Interviewer: A glutamate sits in a loop of this target, a bacterial cAMP-binding protein, and stands out in a site rich in leucines.

The target sequence is: MHPIVDALARCALFKDFSPTGLEIVAAIAQERVVPQGASIFVENMVGDSLYVLADGYVRICLRDANGRDRALGVLGEGDHFGELSLLTPGATRVVSAIAETEARIVEIRQKDFARLQAKKPQACLKLILAIAAGFGRNLSENRETLRSLLLSAAFRSS

The starting minibinder, 68 residues long, is: MSKKLKIEYFNRSSKRQYKVLKDSIDYADEYIKDDDDSKSLLKKLIQAFKDFKENFEEFEWFKKKIEK

The two are predicted to dock like this:
Amino acid sequence: MHPIVDALARCALFKDFSPTGLEIVAAIAQERVVPQGASIFVENMVGDSLYVLADGYVRICLRDANGRDRALGVLGEGDHFGELSLLTPGATRVVSAIAETEARIVEIRQKDFARLQAKKPQACLKLILAIAAGFGRNLSENRETLRSLLLSAAFRSS
Amino acid sequence: MSKKLKIEYFNRSSKRQYKVLKDSIDYADEYIKDDDDSKSLLKKLIQAFKDFKENFEEFEWFKKKIEK
């Protein structure tokens, strides 16, 4: 019984991982509790970690052109966030993640993931593939909305 | 969530998503072992990147048209 393994098992990124594969990833992960209202990370600040939400809710925000924070959505147990930074060391966050409630989060740091890639490349390739599928799905699901808005703006301009 | 906010999110993140996928394939290609399981995972990653790349390049093209 391992609380981190249980949290990873509920996350879609790890759906194809064996129990041994989950233990391999859990061995490089850290768990912590963040209080309601705390920032887990802030846009434009450097951050390198992937997070899995084990308990509670996390609000994803970005600052609009008028300087107001705008919610993209609220994540629940089993969701992941921050994965973009896991594979881009030194890059800044593109959104903020804020604890909507008290939240229990599992952190995978970029440096620990890089060390794991040398030792267990198959587990890391599985995770990279899962992240890639998520990027593709998100872009595909929003494709027609994005095209429609861009085409409408282009035609009004011309 | 507003449609403009979704566009802004993808404007901020999609180039980095592209770079992550491309760099991950380059790394996996250099590091992958010559066995069937490793080759199968690499093929799936390459296919996922090709699918993403097509949509991303189209998105970037339309975005560039608007910014003019």

How do they meet?

Designer: Every structure and binding effect here is a prediction, with no measurement behind it. The binder's first helix runs past that glutamate, E43, touching target strands, loops and helices. Its second helix lies against the target's helical surface.

Interviewer: What does the binder mutation R12W do?

Designer: It is predicted to destabilize the complex severely. R12, in the first helix, forms a salt bridge with target E43, touches L62 and V94, and hydrogen-bonds to the backbones of R63 and V94. With tryptophan, no reliable binding arrangement emerges, probably because a bulky neutral ring cannot reproduce that polar network.

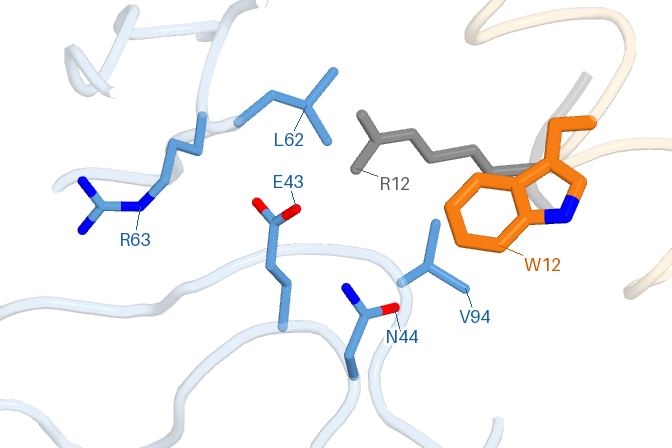
R12W near target E43, L62, R63 and V94, with the old side chain gray, the new one orange and target residues blue. Dashes in these pictures mark polar contacts in a single prediction; the discussion ignores those that don't recur across predictions.

Interviewer: And F10W?

Designer: Predicted stability is essentially unchanged. On the first helix, phenylalanine touches target L139 and L146, while tryptophan keeps L146 and trades L139 for N138 and N142. A larger ring seems to fit without benefit, so F10 stays.

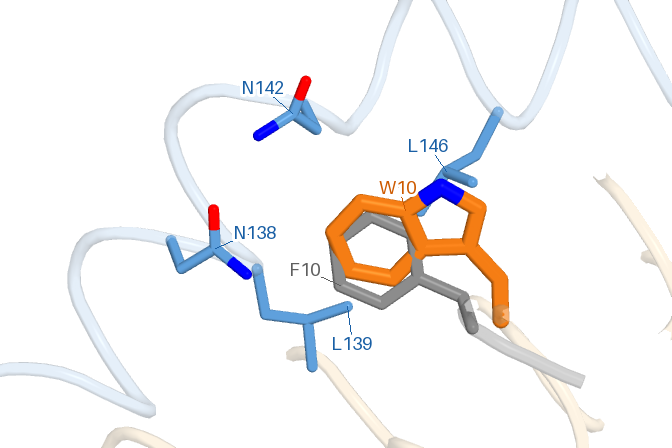
F10W beside target N138, L139, N142 and L146.

Interviewer: How does Y9R fare?

Designer: Strong destabilization is predicted. Y9, in the first helix, rests against target L72, V94 and V95, whereas the mutant cannot be placed with confidence. That hydrophobic patch likely suits a ring much better than a charge.

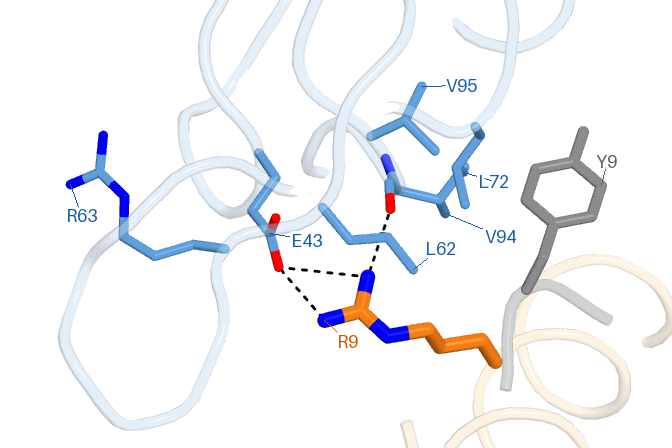
Y9R with target L72, V94 and V95.

Interviewer: What about L45M, in the second helix?

Designer: The modelled complex is about as stable as before. Leucine touches target A132, and methionine reaches L129 instead. One nonpolar contact replaces another, and L45 is retained.

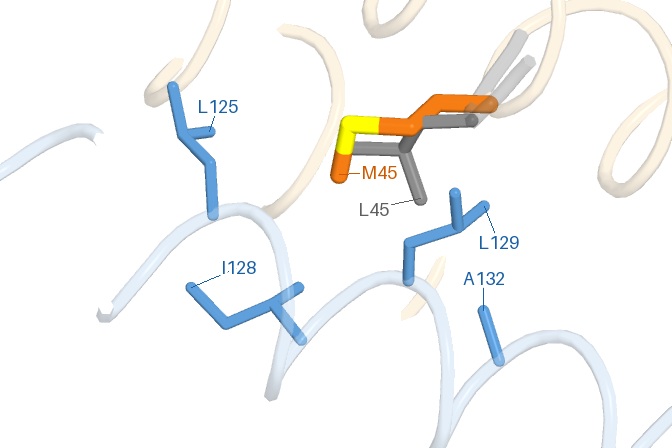
L45M near target L129 and A132.

Interviewer: What happens with E8Q?

Designer: It makes little predicted difference. E8, on the first helix, lies against target L62, while glutamine finds no lasting partner. Neither that contact nor the charge appears essential, but the mutation is not adopted.

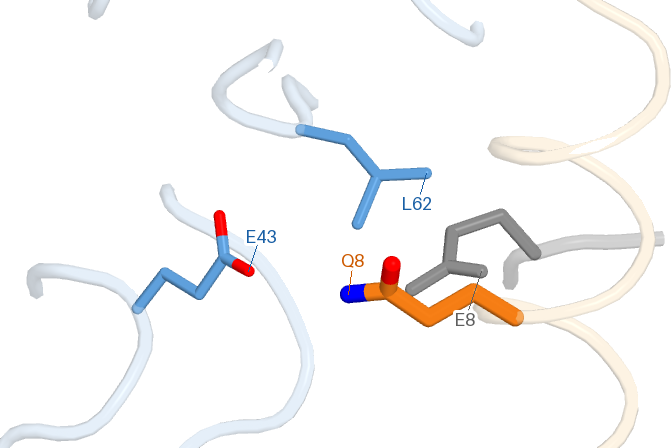
E8Q alongside target E43 and L62.

Interviewer: And L41N?

Designer: The prediction is neutral. This second-helix leucine only grazes target K126, and asparagine settles against L125 and L129. A polar amide may gain little from hydrophobic neighbours. The starting design remains the running best.

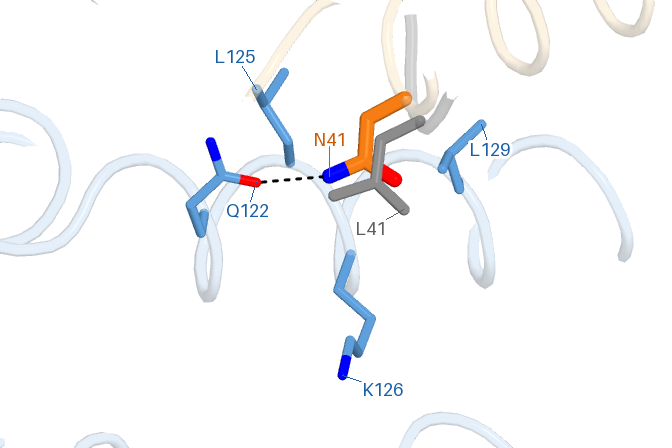
L41N among target Q122, L125, K126 and L129.

Interviewer: What does V20T do?

Designer: It is predicted to stabilize the complex greatly. Valine, in the first helix, touches target L87 and F135. Threonine keeps L87, exchanges F135 for L84, and hydrogen-bonds to T88. Binder R16 also gains a hydrogen bond to target T92. The likely advantage is a hydroxyl that finds a partner without adding bulk. This mutant becomes the running best.

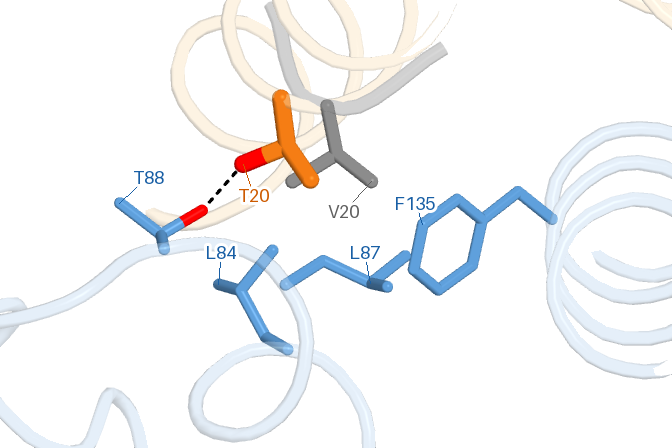
V20T with target L84, L87, T88 and F135.

Interviewer: On that background, how does F10I compare?

Designer: The complex is predicted to be destabilized. Phenylalanine here touches target N138, L139 and N142, whereas isoleucine meets N142 and T145. Since tryptophan is tolerated in the starting design, a broad aromatic face may matter more than hydrophobicity alone. F10 stays.

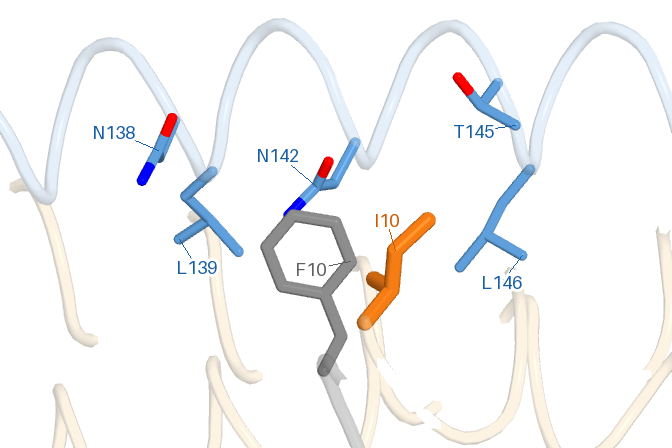
F10I near target N138, L139, N142 and T145.

Interviewer: And F62R?

Designer: A large loss of stability is expected. F62, on the second helix, lies against target R147 and L150, and arginine gives these up for L146. Losing the ring and placing a positive charge near R147 could both contribute.

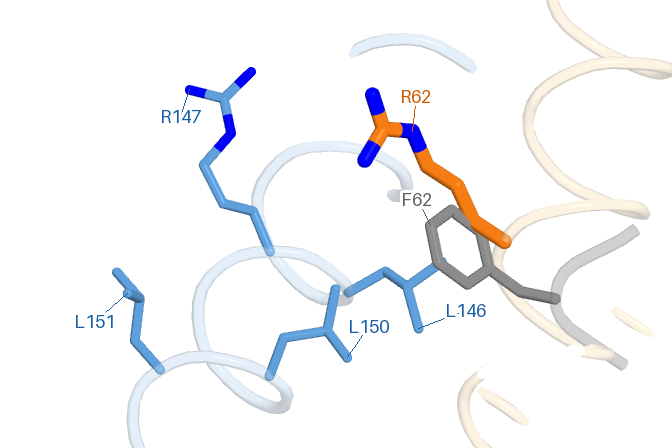
F62R beside target L146, R147 and L150.

Interviewer: What comes of F56D?

Designer: It is predicted to destabilize the complex sharply. F56, in the second helix, merely brushes target L139, and aspartate holds no steady contact, so direct contacts explain little. Contacts shift along the first helix too, suggesting that the ring may support the binder's own fold.

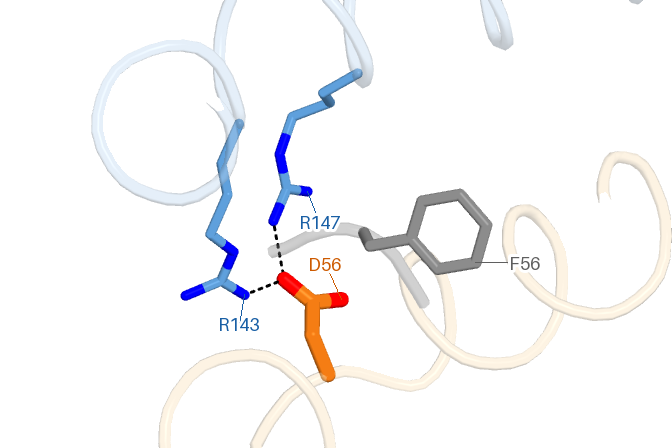
F56D near target R143 and R147, with the old binder laid onto the new pose.

Interviewer: How about S24N?

Designer: This mutation is predicted to stabilize the complex. Serine, in the first helix, scarcely reaches target L87 and I128. Asparagine rests against L87 and hydrogen-bonds to its backbone, plausibly thanks to its longer reach. The running best is now V20T/S24N.

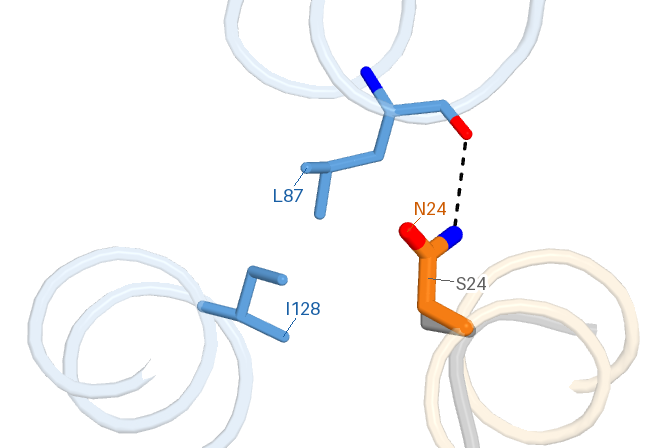
S24N with target L87 and I128.

Interviewer: What does Q17M do?

Designer: It greatly destabilizes the modelled complex. Glutamine, on the first helix, touches target F135. Methionine keeps that and adds L84, while contacts elsewhere are both gained and lost. These changes do not explain the penalty, but they show that an extra hydrophobic contact guarantees nothing.

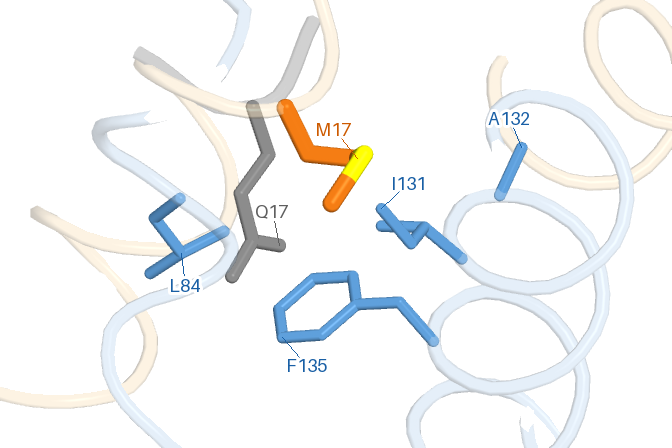
Q17M beside target L84 and F135.

Interviewer: And F59L?

Designer: Destabilization is predicted. F59, in the second helix, touches target L139 and L146. Leucine keeps both and also meets R143 and R147, so the cause is not obvious. Perhaps the ring fills the space more snugly.

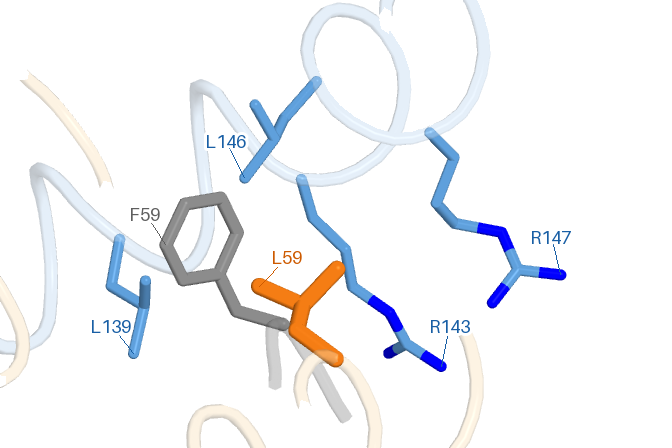
F59L among target L139, R143, L146 and R147.

Interviewer: What about F56Y?

Designer: Computed stability hardly moves, and F56 is kept. Either ring only skims target L139. Set beside the aspartate mutant, this suggests that the position needs bulk or an uncharged side chain, with room for a hydroxyl.

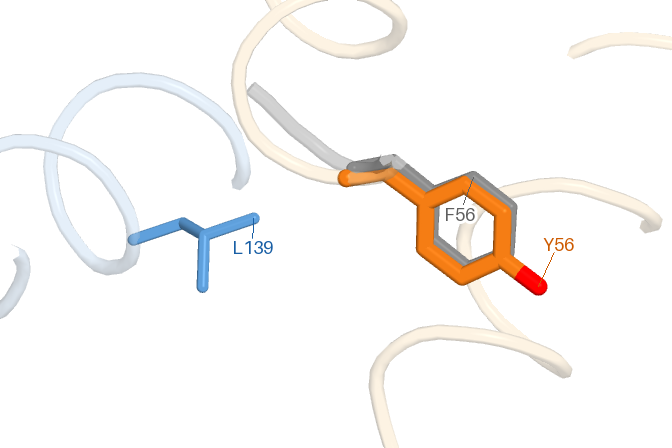
F56Y next to target L139.

Interviewer: How does R12P fare?

Designer: It is predicted to destabilize the complex drastically, leaving no trustworthy bound arrangement. Proline cannot supply arginine's salt bridge to target E43 or its hydrogen bond to the R63 backbone, and may distort the first helix. Since tryptophan also fares badly, losing arginine's interactions is the likely common cause.

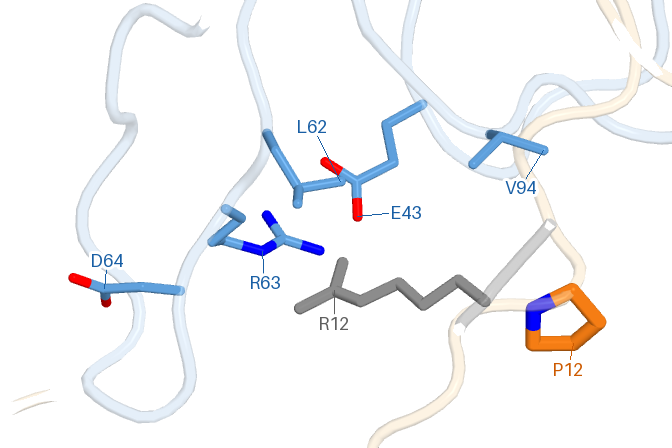
R12P near target E43, L62 and R63, with the mutant laid onto the earlier design's pose.

Interviewer: And S13I?

Designer: Predicted stability stays about level. Serine, in the first helix, touches target V94, and isoleucine adds L84. There seems to be room for a larger side chain but no reward, so S13 remains.

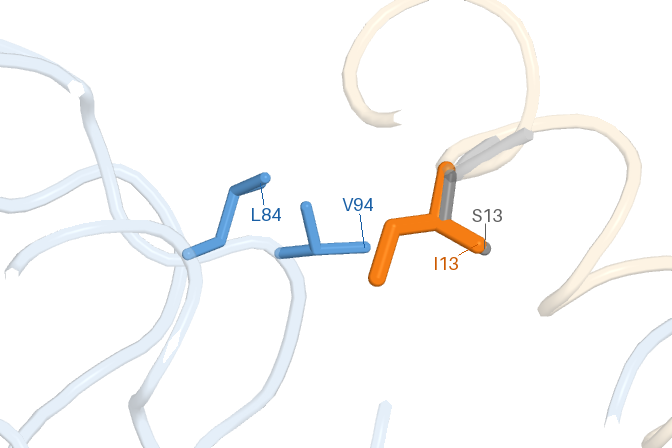
S13I with target L84 and V94.

Interviewer: Which design is best overall?

Designer: V20T/S24N, which is predicted to stabilize the complex greatly relative to the start and has a confidently modelled interface.

Its sequence is: MSKKLKIEYFNRSSKRQYKTLKDNIDYADEYIKDDDDSKSLLKKLIQAFKDFKENFEEFEWFKKKIEK

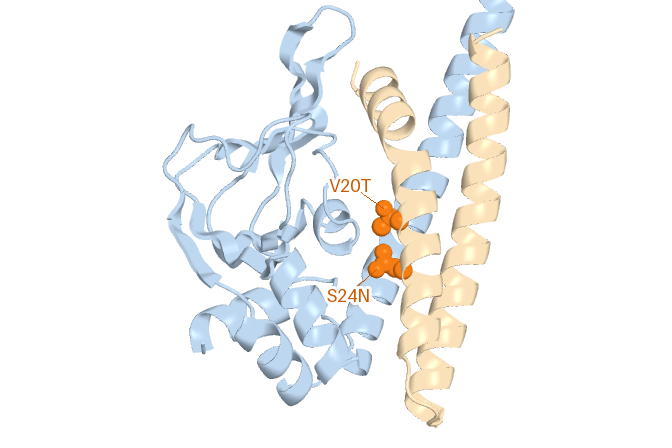
The whole final complex, with the target pale blue, the binder pale orange and the V20T/S24N side chains as orange spheres.

Interviewer: So what does this target want from a binder?

Designer: On the binder's first helix, the predictions favor arginine at 12, paired with target E43, and tyrosine at 9 against target L72, V94 and V95. They favor an aromatic ring at 10 and glutamine over methionine at 17. The gains come from compact polar side chains with hydrogen-bond partners: threonine at 20 for target T88, and asparagine at 24 for the backbone of target L87.

On the second helix, they favor phenylalanines at 59 and 62 against the target's leucine-rich helix, and a ring at 56 despite its faint contact. Binder positions 8, 13, 41 and 45 tolerate the mutations tried, without benefit. The predictions argue against replacing R12, putting arginine at 9 or 62 or aspartate at 56, and swapping the rings at 10 and 59 for smaller aliphatic side chains.